User: Which surface does this nanobody cover on its target, a dithiol-disulfide isomerase from Weissella?

The target sequence is MLEVYHFVNPLSGDSLETEKKLASYVTTATEKIALQVVPVMTMQSVHETAVAFGHPEQEQVLSQTMYRFILDVKALQFQGKKVARRFLEAAQTAIFSGQPYTDEFVMGLVADIAADQTLLLEDRNSDLTIQAYRADHNMAAEMGVTQFPTLVVYNTNGANHASRTTDFSDESLRSLITPSASHQLNTYDGYLHNGHVTEIEEG

The starting nanobody is EVQLQASGGGLVQAGGSLRLSCAASRSIPGILADGWYRQAPGKQRELVASILSFGNTNYPDSVKGRFAISRDNAENTVYLQMNSLKPEDTAVYYCNTLDFSGKDFWGQGTQVTVSS

Predicted complex (target, then binder):
Amino acid sequence: MLEVYHFVNPLSGDSLETEKKLASYVTTATEKIALQVVPVMTMQSVHETAVAFGHPEQEQVLSQTMYRFILDVKALQFQGKKVARRFLEAAQTAIFSGQPYTDEFVMGLVADIAADQTLLLEDRNSDLTIQAYRADHNMAAEMGVTQFPTLVVYNTNGANHASRTTDFSDESLRSLITPSASHQLNTYDGYLHNGHVTEIEEG
Amino acid sequence: EVQLQASGGGLVQAGGSLRLSCAASRSIPGILADGWYRQAPGKQRELVASILSFGNTNYPDSVKGRFAISRDNAENTVYLQMNSLKPEDTAVYYCNTLDFSGKDFWGQGTQVTVSS
């Protein structure tokens, strides 16, 4: 079984694209894949997002929106991982089309995906949600995640190590996610230009 | 390196009040939450108050209505007002600040002792 952690910047178009791509791999895979989408933020990712939106002077306002969004995703994970992924994808799509991230928007979207609004209101500012936020950021730091999107794959074939990459090409994903893909790794120099598969010790 | 300094503990009679302070040596950029935790001998550390950057506060039932957390951004200081103190509130109290990148800053403990 593969344990796959997908660290994303929730306000990045690149992250939305890789989220969709990995969802397709999970639904078509013959192997058992435990996929976790882990939205996180850093000082650098906030800056990069502000620049990408054309408003580098608005980093403080943007950072508040980003952690409000991340907390809501984490709170919705208490209702199920699929609920949280549906919310994340729909919210990202709307935000990139110019929708402000407001409480009214959030509650409307939660209703549209048939999630529980009352539970979200209880959970979104709860200590449990703050602890989940903290745990995810600690995990990203422990796994050496410094860019987004980043994929970390635990290979459970008797080795206590993981592979980290920022290369989401089909060739790279096949080499990391399928058992027969090791021969394909030997043929892609572009993987080495974008990042390194690094052995990560379990913490 | 930011350092948090907790103070204001001491000995107080049951029914009394104390105000704890947690001063940061300099401002922490991007604060997500501040909190007060306590640990009694032989027990696990537990949250007794938190305040999010949004202004929302959280309290466990054991202290709700008696404790109030607040933040003074100009002084880089977080406060815990403790009223109607009980002997079971006796513990070492620790302050914490969490930034948006998930980094924790912890203060040294301050002892609160409530006598009957």
């Amino acid at each position: 079984m593969l344990e796959v952690y997908h660290f994303v910047n929730p306000l990045s178009g690149d992250s939305l694209e890789t989220e969709k791509k990995l969802a397709s791999y999970v639904t078509t895979a013959t192997e058992k894949i435990a996929l976790q989408v882990v939205p996180v933020m850093t000082m650098q990712s906030v800056h990069e997002t502000a620049v990408a939106f054309g408003h580098p002077e608005q980093e403080q306002v943007l950072s508040q929106t980003m952690y409000r969004f991340i907390l809501d995703v984490k709170a919705l994970q208490f209702q199920g991982k699929k609920v949280a992924r549906r919310f994340l994808e729909a919210a990202q799509t709307a935000i990139f089309s110019g929708q402000p991230y407001t409480d009214e928007f959030v509650m409307g979207l939660v209703a549209d995906i048939a999630a529980d609004q009352t539970l979200l209101l209880e959970d979104r500012n709860s200590d449990l949600t703050i602890q989940a936020y903290r745990a995810d950021h600690n995990m990203a730091a422990e796994m050496g995640v410094t860019q987004f999107p980043t994929l970390v794959v635990y290979n459970t074939n008797g080795a206590n190590h993981a592979s980290r990459t920022t290369d989401f090409s089909d060739e790279s994903l096949r080499s990391l996610i399928t058992p027969s893909a090791s021969h394909q790794l030997n043929t892609y120099d572009g993987y080495l230009h974008n990042g390194h598969v690094t052995e990560i010790e379990e913490g | 390196e930011v350092q948090l300094q907790a103070s204001g503990g001491g000995l107080v009679q049951a029914g009394g009040s104390l105000r704890l302070s947690c001063a940061a040596s300099r401002s922490i950029p991007g604060i997500l939450a501040d909190g007060w935790y306590r640990q009694a001998p032989g027990k696990q550390r537990e949250l007794v108050a938190s305040i999010l950057s949004f202004g929302n506060t959280n309290y466990p039932d054991s202290v709700k209505g008696r404790f109030a957390i607040s933040r003074d951004n100009a002084e880089n200081t977080v406060y815990l007002q403790m009223n109607s103190l009980k002997p079971e509130d006796t513990a070492v109290y620790y302050c914490n600040t969490l930034d948006f990148s998930g980094k924790d800053f912890w203060g040294q403990g301050t002892q609160v002792t409530v006598s009957s």

Model: It covers a mostly helical patch with adjoining loops, mainly using CDR2 and CDR3. All structures and binding effects here come from computer prediction, not experiment. Numbering is sequential along each chain, and each variant is compared with the baseline, the best design so far.

User: What does D104E do in the binder's CDR3?

Model: D104E is expected to reduce affinity sharply. D104 rests against target R134 and forms a salt bridge with it, whereas the variant has no reliable placement on the target. Glutamate keeps the charge but is one carbon longer, so the pairing may depend on reach.

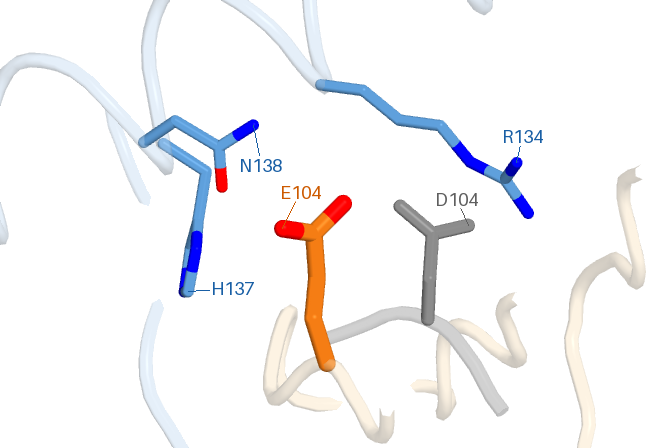
D104E near target R134, H137 and N138, with the old side chain gray, the new one orange and target residues blue. Only one of the repeated predictions is pictured each time, with dashes for its possible hydrogen bonds; a bond that most other predictions lack is treated as absent in the text.

User: And G102S, in the same loop?

Model: G102S is computed to be strongly unfavorable. G102 only grazes target R134, H137 and N138, yet serine leaves the model unable to settle on a complex. The loop may need glycine's flexibility or lack of bulk.

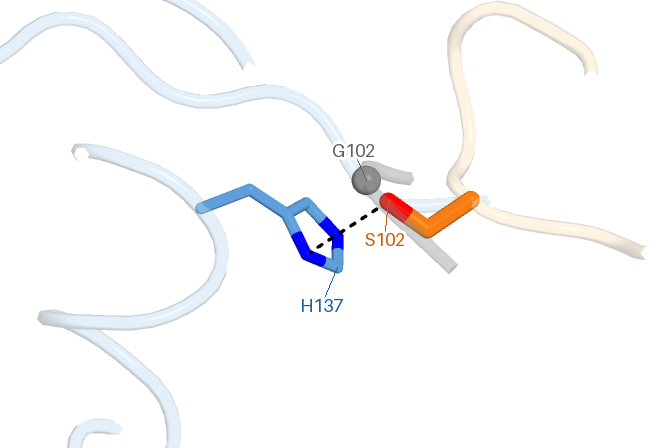
G102S beside target H137.

User: What about its neighbor, with S101D?

Model: S101D is expected to enhance affinity and becomes the baseline. Serine hardly reaches target M41, T42 and H137. Aspartate sits against T42 and M43 and hydrogen bonds to the M43 backbone, while its own backbone bonds to H137, plausibly anchoring CDR3. Elsewhere, a hydrogen bond to target Y67 passes from binder S53 to the L32 backbone, and binder F100 leaves target V46.

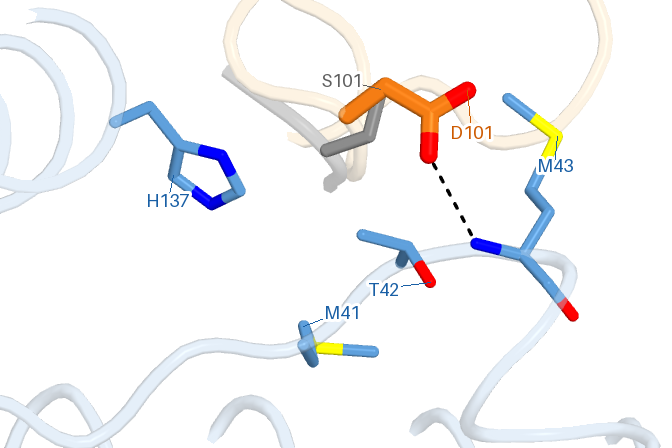
S101D among target M41, T42, M43 and H137.

User: How does L32S fare in CDR1?

Model: With L32S, the nanobody is much less likely to bind, by the model. Leucine lies against target Y67 and Y133, and serine yields no dependable complex. A small polar group probably cannot replace that hydrophobic contact.

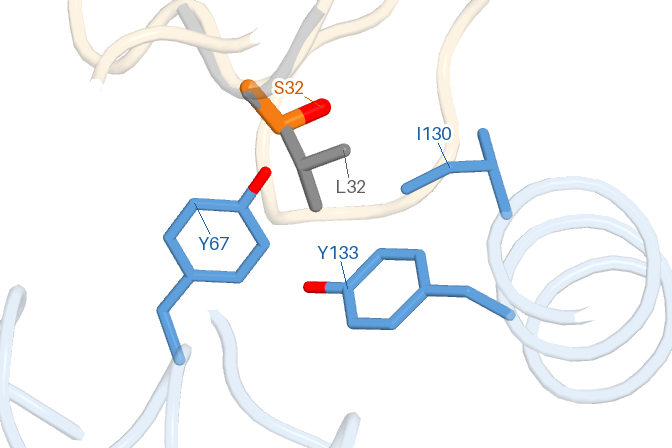
L32S laid onto the earlier design's pose, with target Y67, I130 and Y133.

User: What happens with G102D?

Model: Predicted affinity falls steeply with G102D. Where glycine brushes target Y133 and H137, aspartate contacts R134 and H137 and forms a salt bridge with R134. However, binder N96 loses its hydrogen bond to R134, D101 loses its bond to H137, and framework L47 leaves target D127. Together with serine, this suggests that a side chain here disturbs the surrounding interface.

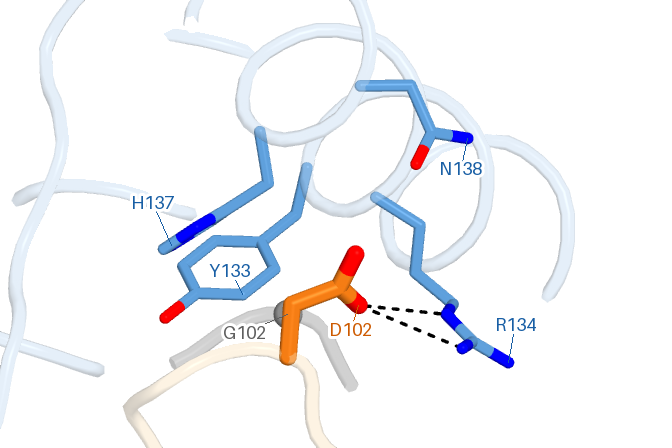
G102D with target Y133, R134, H137 and N138.

User: And F54Y in CDR2?

Model: F54Y leaves expected affinity about the same, so F54 stays. Both rings lie against target Y67 and R68. Tyrosine adds a hydrogen bond to R68 and a backbone bond to Y67, which may merely replace bonds to water.

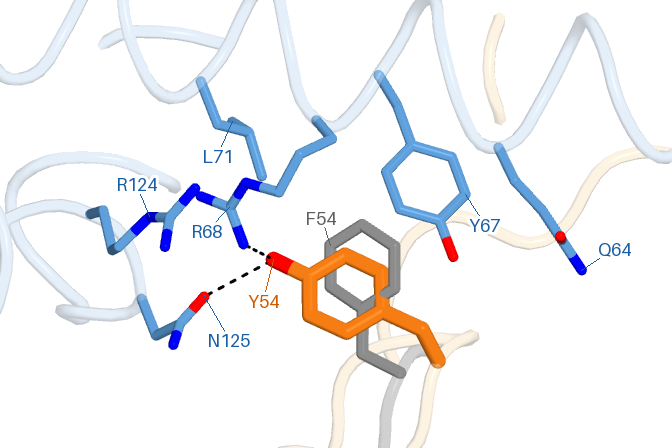
F54Y near target Y67, R68 and L71.

User: What does D101M do?

Model: The model finds D101M highly unfavorable. Aspartate's contacts with target T42, M43 and H137 give way to an uncertain placement of the whole binder. Methionine lacks the carboxylate, probably a poor exchange beside a backbone hydrogen-bond partner.

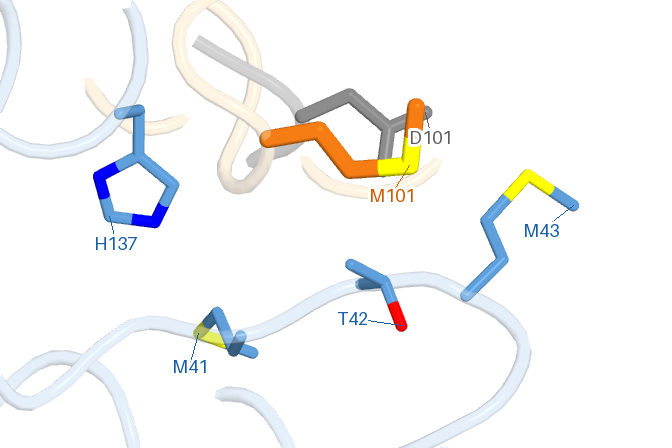
D101M with target M41, T42, M43 and H137.

User: How about F54I?

Model: F54I is computed to be roughly neutral and is not kept. Isoleucine retains the contact with target Y67 but gives up R68, so an aromatic ring seems dispensable here.

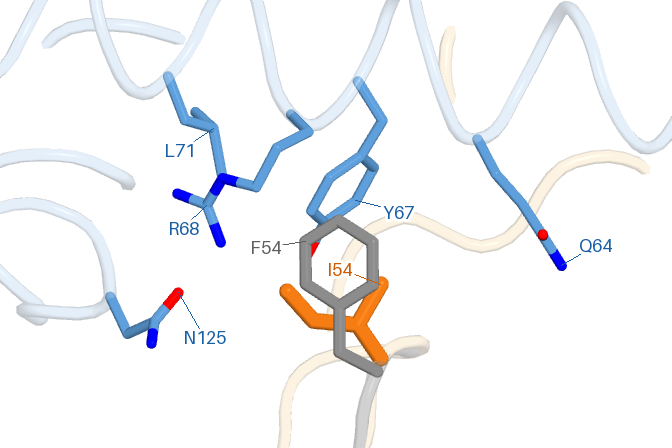
F54I near target Y67, R68 and L71.

User: And D101P?

Model: A large loss of affinity is predicted for D101P, and no trustworthy complex emerges. Proline cannot reproduce aspartate's side-chain bond to target M43. It also lacks a backbone NH and restricts the loop, which could disrupt the bond to H137.

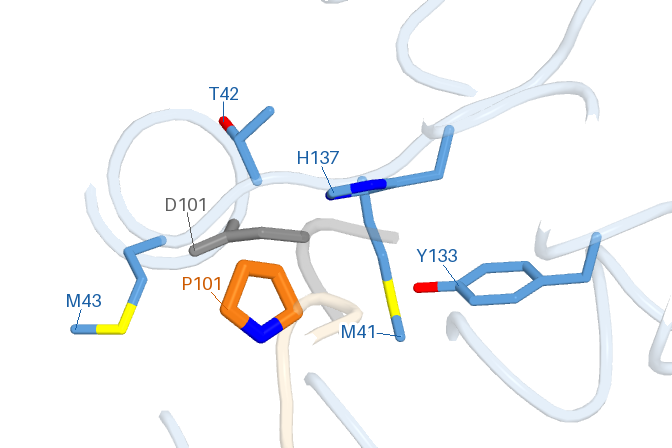
D101P with target T42, M43 and H137.

User: What about D101G?

Model: D101G makes binding less likely, by the model. Glycine only skims target M41 and H137, losing both hydrogen bonds and the contact with T42 and M43. Binder S53, L32 and F100 revert to their starting contacts, which supports the idea that aspartate positions the loop.

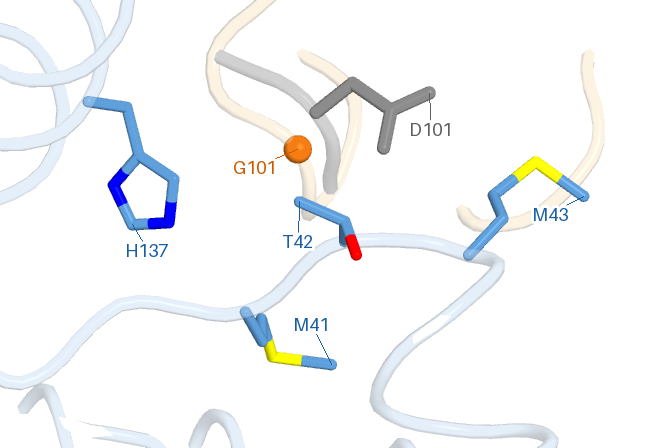
D101G with target M41, T42, M43 and H137.

User: How does L32W compare?

Model: L32W is expected to reduce affinity greatly. Leucine's fit against target Y67 and Y133 is replaced by no convincing arrangement. Tryptophan is hydrophobic but much bulkier, so, taken with serine, the site seems to need a nonpolar side chain of moderate size.

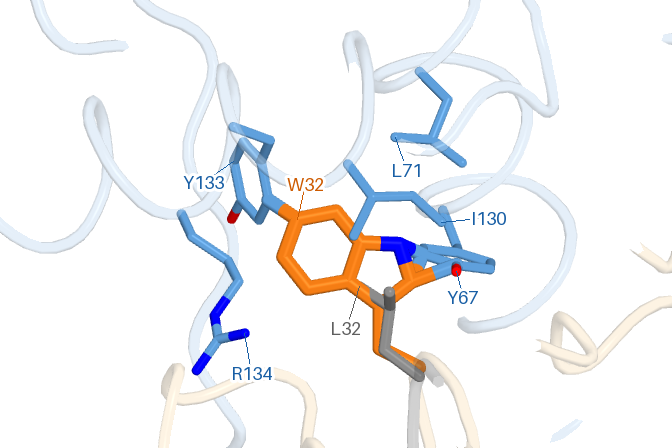
L32W with target Y67, I130 and Y133.

User: What does F54D do?

Model: F54D is computed to be favorable and joins S101D in the baseline. Phenylalanine simply rests on target Y67 and R68. Aspartate keeps touching Y67, hydrogen bonds to it through side chain and backbone, and forms a salt bridge with R68. Since tyrosine and isoleucine change little, charge is the likeliest explanation. Binder L52 and S53 also gain contact with target L71 and Y67 respectively, while hydrogen bonds from binder L32 to Y67 and N58 to the target N125 backbone disappear.

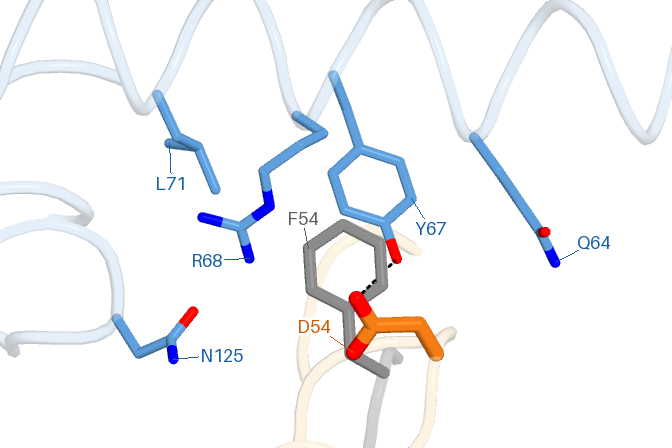
F54D near target Y67, R68 and L71.

User: And N56E, further along CDR2?

Model: N56E makes no clear difference to predicted affinity, so N56 stays. Asparagine lies against target N125, while glutamate only brushes N125 and R68. With no salt bridge formed, the extra charge apparently adds little.

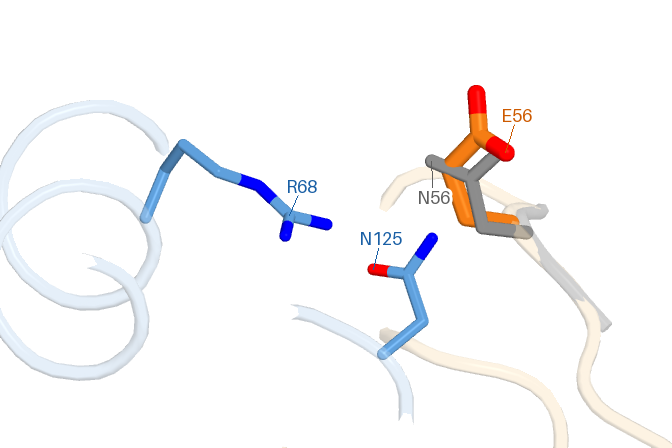
N56E with target R68 and N125.

User: What about D101Y?

Model: Affinity is expected to drop with D101Y. Tyrosine covers target M41, T42 and M43 but loses aspartate's hydrogen bonds to M43 and H137. Binder N58 regains its bond to N125, while P29, L52 and D54 lose close contact with target M43, L71 and Y67 respectively. Covering this loop seems no substitute for bonding to it, though the contacts do not explain why methionine fares worse than the larger tyrosine.

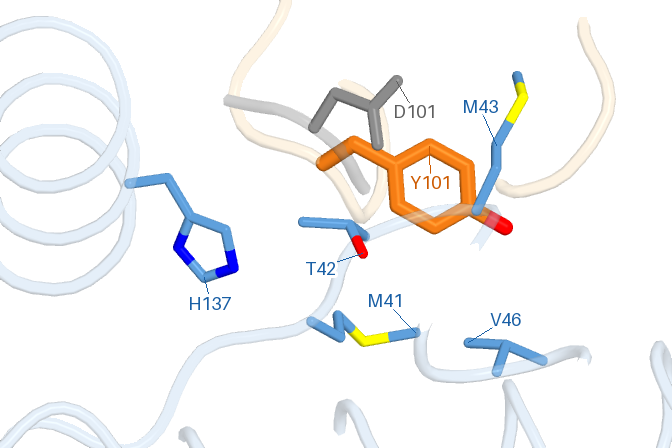
D101Y with target M41, T42, M43 and H137.

User: How does F100Y fare in CDR3?

Model: The model rates F100Y about level with the baseline, which is unchanged. Both rings contact target M41, M43, S63 and Y67, with backbone bonds to Y133 and H137. The hydroxyl adds a hydrogen bond to S63 without evident benefit.

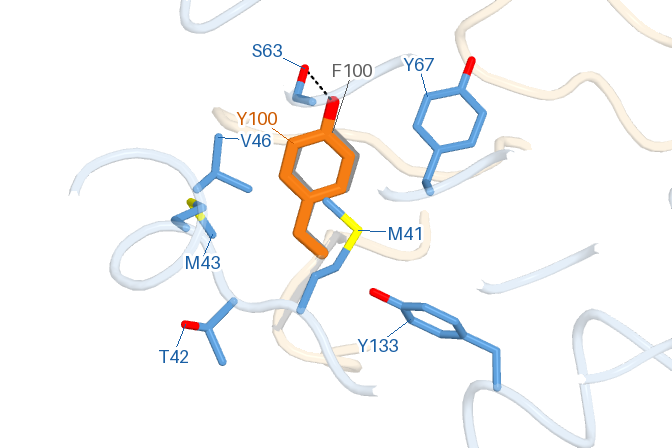
F100Y with target M41, M43, S63 and Y67.

User: And F100L?

Model: F100L is also computed to be about neutral, so F100 remains. Leucine loses target S63 but keeps M41, M43, Y67 and both backbone bonds. Hydrophobic bulk appears to matter more than aromaticity.

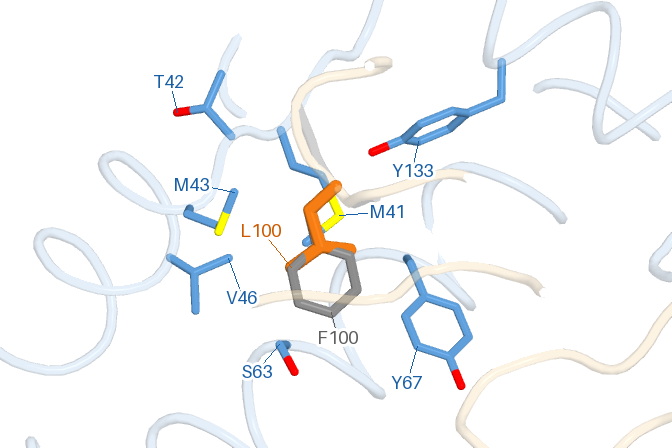
F100L with target M41, M43, S63 and Y67.

User: Which design comes out best overall?

Model: F54D/S101D has a confidently modelled interface and is far more likely to bind than the start, by the model.

Its sequence is EVQLQASGGGLVQAGGSLRLSCAASRSIPGILADGWYRQAPGKQRELVASILSDGNTNYPDSVKGRFAISRDNAENTVYLQMNSLKPEDTAVYYCNTLDFDGKDFWGQGTQVTVSS

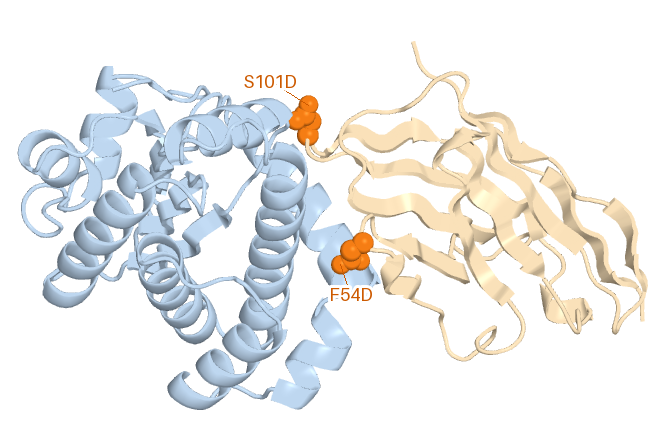
The final complex, with the target pale blue, the binder pale orange and the F54D/S101D side chains as orange spheres.

User: What does this target want from a binder?

Model: The predictions favor short acidic side chains at three binder positions: D54 against target Y67 and R68, D101 at the M43 backbone, and D104 paired with R134. They also favor a mid-sized hydrophobic residue, L32, against target Y67 and Y133, and phenylalanine, tyrosine or leucine at 100 against M41, M43 and Y67.

They argue against lengthening D104, replacing D101, adding a side chain at G102, or making L32 small and polar or very bulky. An extra hydrogen bond or charge is not enough in itself, and seems to help only where it suits its partner and leaves the rest of the interface largely intact.